# Nanobody variants against a Flavobacterium lipocalin-like protein

Target, a lipocalin-like domain-containing protein from Flavobacterium: MKKLLYLFTFLMIILSSCSSDDSDGIAINSGNLLGKWYLKGGTTNNGSFENHTHDCTTNKDFQEFFNNGEITFNGYNTECSLDEIETSLWFLNGNTLTVTNTNFDPMIYEYEYVIESLTSNELILRETVSEPEGTFVYRSTYTRN

Starting nanobody (VHH): EVQVVESGGGLVQPGGSLRLSCAASGFSSSMRIDIMGWYRQAPGNQHERVAIISRDGSTDYPDSVKGRFTISRDNAKNTGYLQMNSLKSEDTAVYYCATEFRSWGAIPLTYWGQGTQVTVSS

Computed backbone of the complex, before any changes:
Amino acid sequence: MKKLLYLFTFLMIILSSCSSDDSDGIAINSGNLLGKWYLKGGTTNNGSFENHTHDCTTNKDFQEFFNNGEITFNGYNTECSLDEIETSLWFLNGNTLTVTNTNFDPMIYEYEYVIESLTSNELILRETVSEPEGTFVYRSTYTRN
Amino acid sequence: EVQVVESGGGLVQPGGSLRLSCAASGFSSSMRIDIMGWYRQAPGNQHERVAIISRDGSTDYPDSVKGRFTISRDNAKNTGYLQMNSLKSEDTAVYYCATEFRSWGAIPLTYWGQGTQVTVSS
Repeated sequence: MKKLLYLFTFLMIILSSCSSDDSDGIAINSGNLLGKWYLKGGTTNNGSFENHTHDCTTNKDFQEFFNNGEITFNGYNTECSLDEIETSLWFLNGNTLTVTNTNFDPMIYEYEYVIESLTSNELILRETVSEPEGTFVYRSTYTRN
Repeated sequence: EVQVVESGGGLVQPGGSLRLSCAASGFSSSMRIDIMGWYRQAPGNQHERVAIISRDGSTDYPDSVKGRFTISRDNAKNTGYLQMNSLKSEDTAVYYCATEFRSWGAIPLTYWGQGTQVTVSS
């Protein structure tokens, strides 16, 4: 009985150690996306990082995921009033995030992102776009604070 | 900051023509315009869709303007156009340009211009 208990405990520790190889990442699921994500900036084709410009010096623009399938953008003006609110729809399947633009009814557009990184403090979305001038890879970065 | 500016409105007689322009500016080097649209609002009414064009050139029009209005875009200039022919008094409204942008492949955002007045009157 005591040896079997120690073996069970050893196996549990080993499994936990194997699952922690990605030490900064958290599980990619709907629950871990919920809430506010502040806009930080991004890159094009591994170019230089371009910061998002926040018009308000004290409040950051953010996107917020809701468990009803809505995602909102929330933008502050130069007087730090929240005056830009836009709603879209989101759906997560595995590591693929689909955002549906409904603002141009009856044209409905779907945007597909790969969640490239998700930590407790950071979200990186990757989009690959094929244009006549070539293939472009965009990475957008968001933070919890 | 991103700015969307309409131009080309004015006073025109019934049966006449106007061409509206929608110029977008204030972008980072990685921003792309995915959708451009024209909407109009007459006093006491809600916004009415007039024309929508996607980056690939696909268009959509309500029956009220189909065959009279033509939307187009110049992706290199981040500029859209609305050619309005055979204008009627019921086309009198403030015309707004709406654009959907993405930056770094970010979740797209919609930006509206301030509007340009179109008056069709004899």

The site spans a set of target strands and their adjoining loops. The binder's CDR3 lies across the strands, while CDR1 and CDR2 meet a hydrophobic patch (target F104, P106, M107 and Y109) and the acidic target residues E50 and E131. Numbering is sequential along each chain and follows no antibody scheme.

All structures here are predicted, and the binding outcomes are computed from them rather than measured. Each variant is made from the running best, initially the starting nanobody.

## CDR1 and the acidic residues

The first variant is R32->V/S58->Y. Binder R32 forms a salt bridge with target E131, and S58 in CDR2 grazes target M107. The predicted consequence is that binding worsens. The pose shifts, leaving V32 in marginal contact with target Y138 and Y58 against target L5. The contacts do not reveal which edit is responsible.

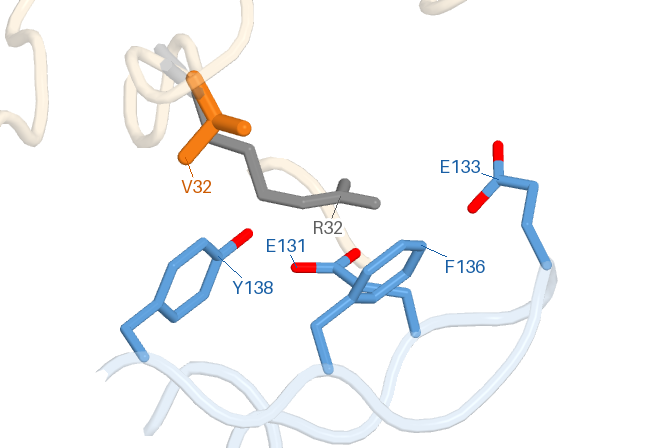
R32->V, with the old side chain in gray, the new one in orange, and target E131, E133, F136 and Y138 in blue. In every panel, a dashed line is a polar contact in that particular model; the text follows the consensus of the predictions, so the two can differ.

R32->S/G37->V replaces the same arginine along with a glycine that lightly touches target F104. Set against the running best, the variant roughly ties in predicted binding and is not kept. In a shifted pose, S32 has no stable partner and V37 packs against target F104. Either the salt bridge matters little or the added packing offsets its loss.

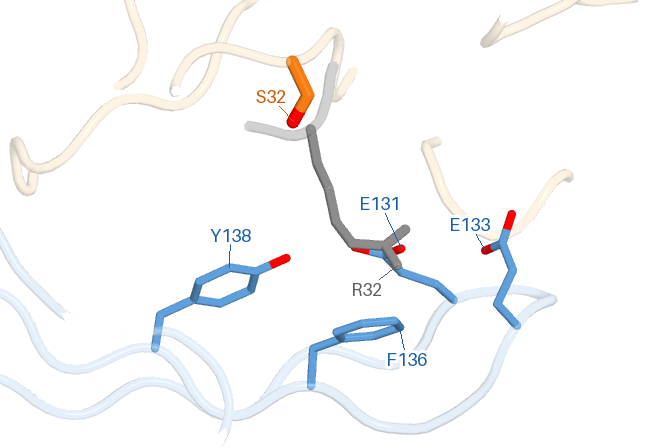
R32->S with target E131, E133, F136 and Y138.

R32->K/G37->L retains the positive charge that pairs with target E131 and puts a larger side chain beside target F104. Applied to the running best, the pair is predicted to be about neutral for binding. K32 only brushes target Y138, while L37 rests on target F104. Extra hydrophobic contact from position 37 again brings no net benefit alongside an edit to R32.

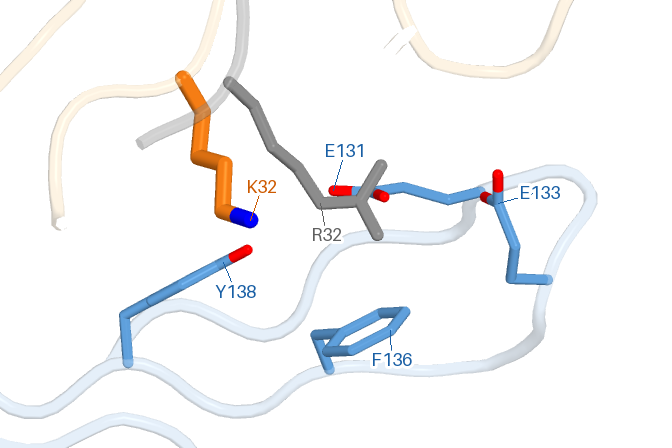
R32->K with target E131, E133, F136 and Y138.

S30->R replaces a serine that hydrogen-bonds to target E50. Compared with the running best, this binder shows essentially no change in predicted affinity. R30 forms a salt bridge with target E127 and lies against target Y138, apparently exchanging one polar interaction for another of similar worth.

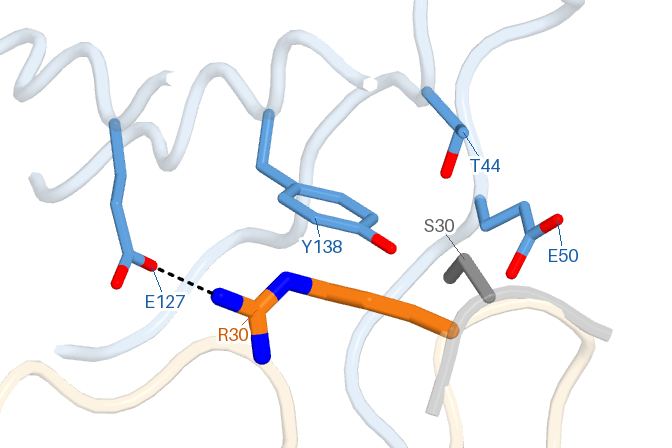
S30->R with target T44, E50, E127 and Y138.

## CDR3 and its neighboring loops

W104->N/I107->D alters CDR3. Binder W104 covers target G41, G42, T43, E50, H52 and S140 and hydrogen-bonds to the G42 backbone, while I107 skims target Q63 and I71. This binder is expected to bind less tightly than the running best. N104 packs only against target G42, with a backbone hydrogen bond to target S140, and D107 makes only glancing contacts. Glycines leave a strand surface open to a flat ring, so lost aromatic packing is a plausible cause, though adding a carboxylate at an acidic site may also contribute.

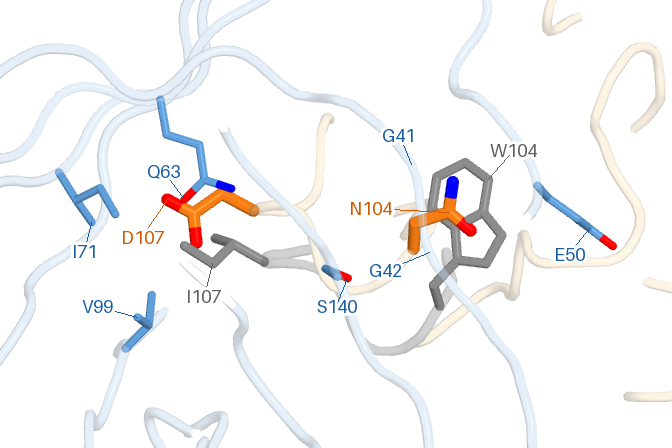
W104->N/I107->D with target G41, G42, E50, Q63, I71, V99 and S140.

R32->K alone changes the binder arginine paired with target E131. It is predicted to leave binding much as it is in the running best. The pose shifts, and K32 settles against target Y138 without the salt bridge. That bridge therefore seems dispensable, at least when other contacts can rearrange.

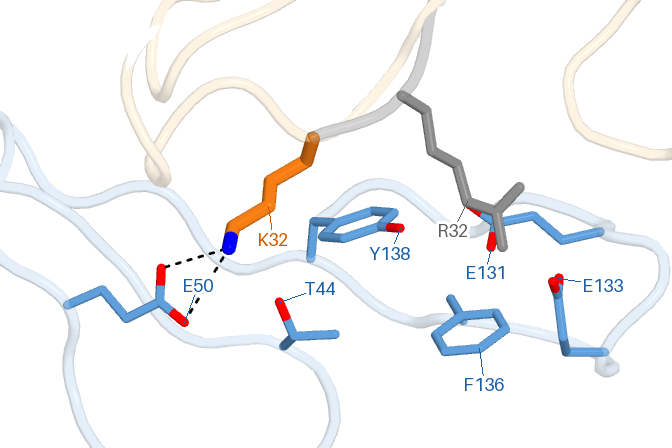
R32->K with target T44, E50, E131, E133, F136 and Y138.

I52->Y/S58->L enlarges two CDR2 residues: I52 sits against target F104 and M107, and S58 just reaches M107. The computed result is that binding worsens greatly. No reliable pose emerges, so the new contacts are unknown. Added bulk may crowd the target loop, but neither edit can be singled out.

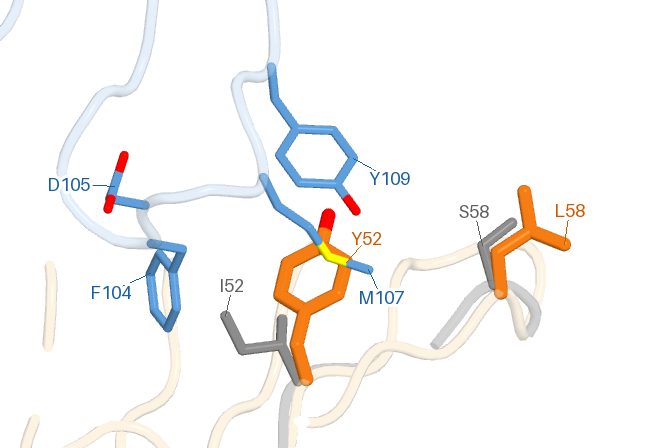
I52->Y/S58->L laid onto the earlier design's pose, with target F104, D105, M107 and Y109.

W104->Q/P108->I replaces the tryptophan over target G41 to T43 and a proline touching target Y111. In predicted binding, the advantage goes to the running best. Q104 holds only a backbone hydrogen bond to target S140, whereas I108 packs against target N101 and Y111. The missing ring is again a likely cost, although the proline may also help shape CDR3.

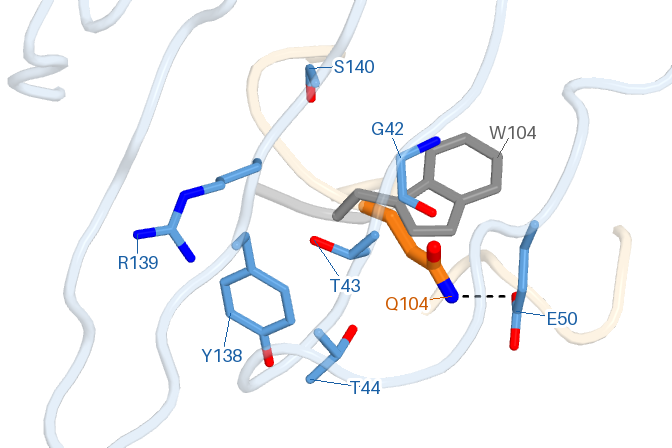
W104->Q with target G42, T43, T44, E50, Y138, R139 and S140.

A98->M/W104->E changes that tryptophan together with an alanine lying against target F104. Applied to the running best, these edits disfavor predicted binding. The binder cannot be placed with confidence, so any explanation is tentative: the ring is gone, glutamate could repel target E50, and methionine could crowd target F104.

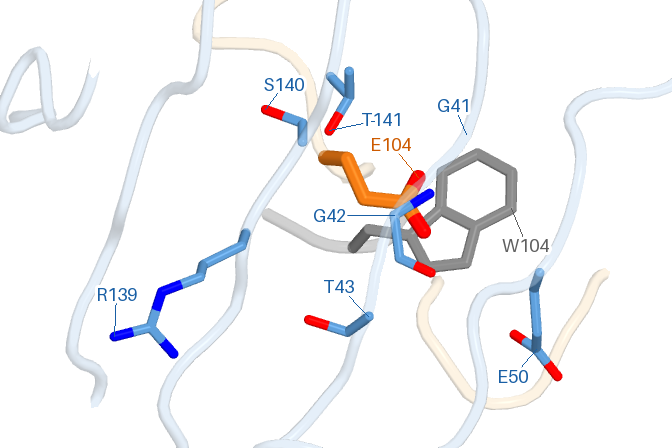
W104->E laid onto the earlier design's pose, with target G41, G42, T43, E50, R139, S140 and T141.

## CDR2 and CDR1 around the target loops

R55->Y/D60->S replaces an arginine salt-bridged to target E131 and an aspartate resting on target P106. Relative to the running best, still the starting nanobody, the variant shows a loss of predicted affinity. The pose moves, and neither new residue keeps a lasting contact. The D60 contact also disappears in variants that tie, which points to R55 without isolating it.

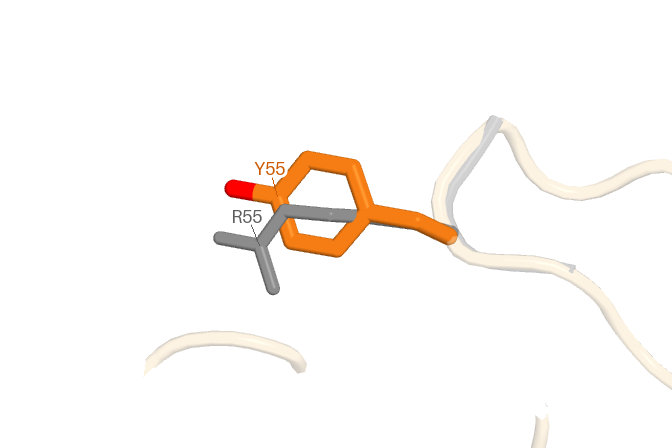
R55->Y, with the old binder laid onto the new pose and no target residue near enough to draw.

S54->E lengthens a side chain that lies against target Y109. This binder is expected to bind more tightly than the running best, and it takes over that role. E54 keeps the packing and adds a hydrogen bond to Y109, while binder Y39 in the framework gains hydrogen bonds to the backbone of target F104 and D105. Glutamate's reach probably lets it engage the tyrosine and helps seat the adjacent loop.

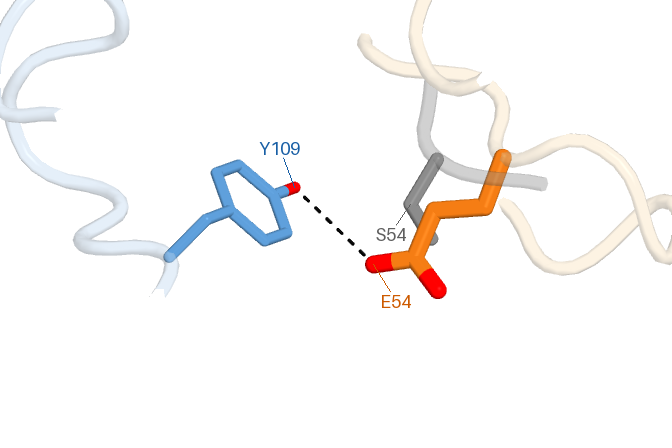
S54->E with target Y109.

S28->G removes a CDR1 hydroxyl that, in the new running best, hydrogen-bonds to target E50. The edit is predicted to leave binding about unchanged and is not carried forward. G28 makes no persistent contact, suggesting that this hydrogen bond contributes little.

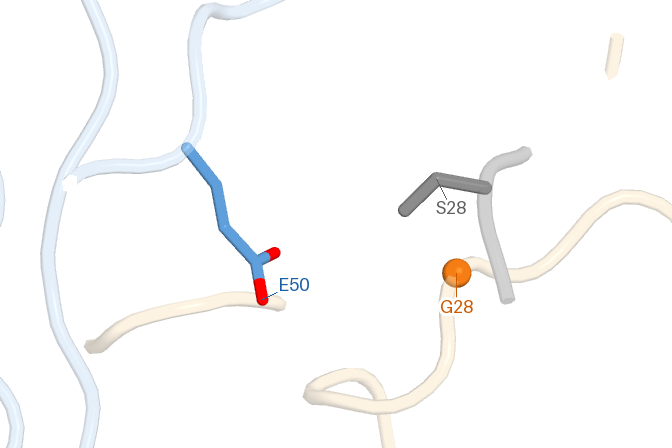
S28->G with target E50.

## CDR3 along the target strands

G105->P replaces a binder glycine in faint contact with target Y138 and S140. Here, predicted binding worsens sharply. P105 scarcely meets target S140 and Y142, and binder I107 moves from target V99 and Y113 toward I71 and T72. Proline restricts the backbone and lacks an amide hydrogen, so it may prevent a loop shape that glycine allows.

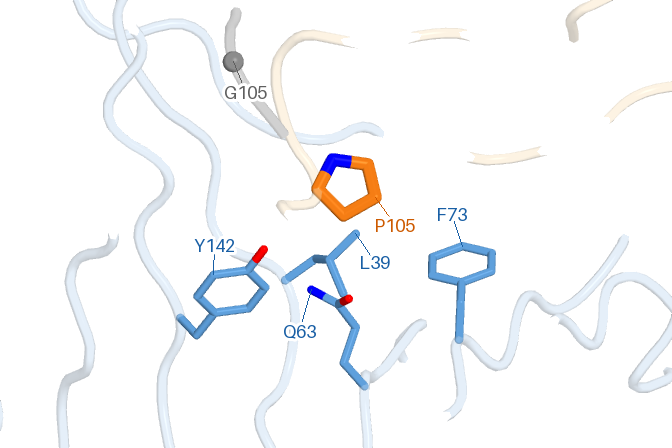
G105->P, with the old binder laid onto the new pose, beside target L39, Q63, F73 and Y142.

I107->V shortens a residue that now packs against target Q63, V99, Y113 and L125, with a backbone hydrogen bond to target Y142. The advantage in predicted binding goes to the variant, which becomes the running best. V107 lies against target I71, T72, F73 and E86, and its backbone bonds to target Q63. Binder W104 gains contacts with target T43, Y138 and S140, while CDR1 loses some polar contacts. The smaller side chain may let the whole loop sit better, since a move toward I71 and T72 is not sufficient in the G105->P variant.

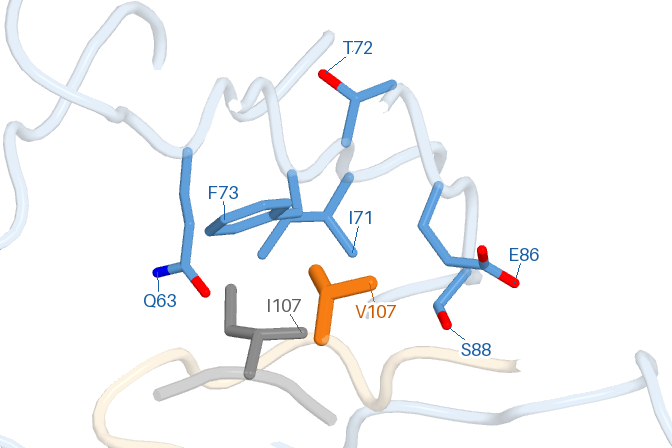
I107->V, with the old binder laid onto the new pose, beside target Q63, I71, T72, F73, E86 and S88.

D34->S/W104->F changes a CDR1 aspartate now touching target M1 and the tryptophan spread over target G41 to T43, E50, H52, Y138 and S140. Applied to the running best, the pair favors predicted binding and is kept. S34 grazes target Y111. Binder F104 gives up target H52 and Y138 but retains the remaining packing and the backbone hydrogen bonds to target S140 and Y142. A smaller ring thus appears sufficient, and shedding a negative charge may suit this acidic target, but the two effects cannot be separated.

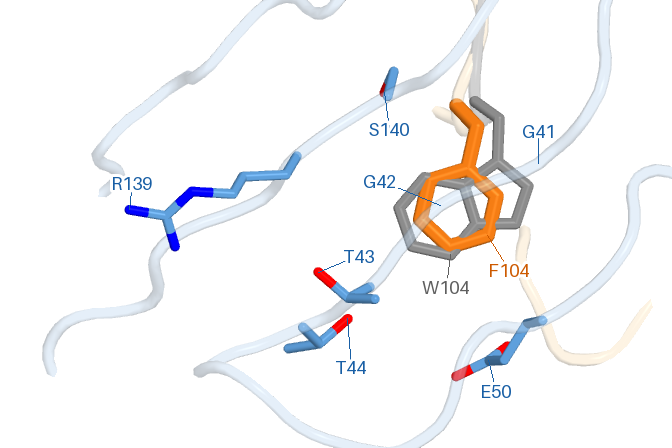
W104->F with target G41, G42, T43, T44, E50, R139 and S140.

## The interface as a whole

The best design overall carries D34->S/S54->E/W104->F/I107->V. It is predicted to bind far better than the start, with a confidently modelled interface.

Final sequence: EVQVVESGGGLVQPGGSLRLSCAASGFSSSMRISIMGWYRQAPGNQHERVAIIERDGSTDYPDSVKGRFTISRDNAKNTGYLQMNSLKSEDTAVYYCATEFRSFGAVPLTYWGQGTQVTVSS

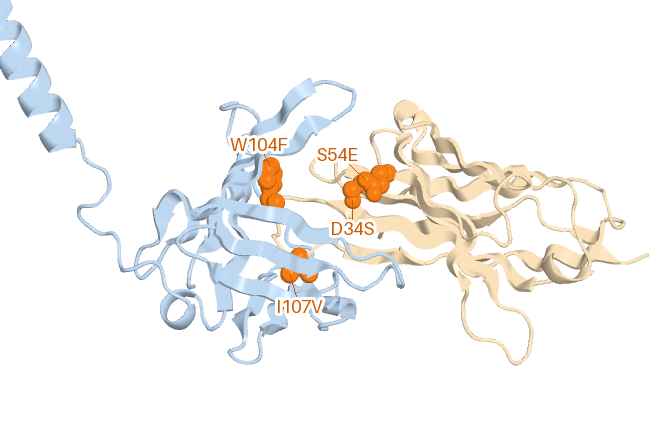
The final complex, with the target in pale blue, the binder in pale orange and the side chains that differ from the start as orange spheres.

The predictions favor a CDR3 that fits closely along the target strands, with an aromatic ring at binder position 104, glycine at 105 and a compact hydrophobic residue at 107. Binder E100, R102 and T110, none of them varied here, add polar links to target N101, E127 and E86, respectively. Binder I35, Y39 and A98 gather around target F104. In CDR2, the predictions favor glutamate at 54 against target Y109, although its hydrogen bond is absent from the final model, and probably arginine at 55 opposite target E131. Binder positions 28, 30 and 32 appear more tolerant, and serine is accommodated at 34.

The predictions argue most directly against proline at binder position 105. On the evidence of paired edits, they also disfavor non-aromatic polar residues at 104, added bulk at 52 and 58 together, and replacing R55 and D60 together.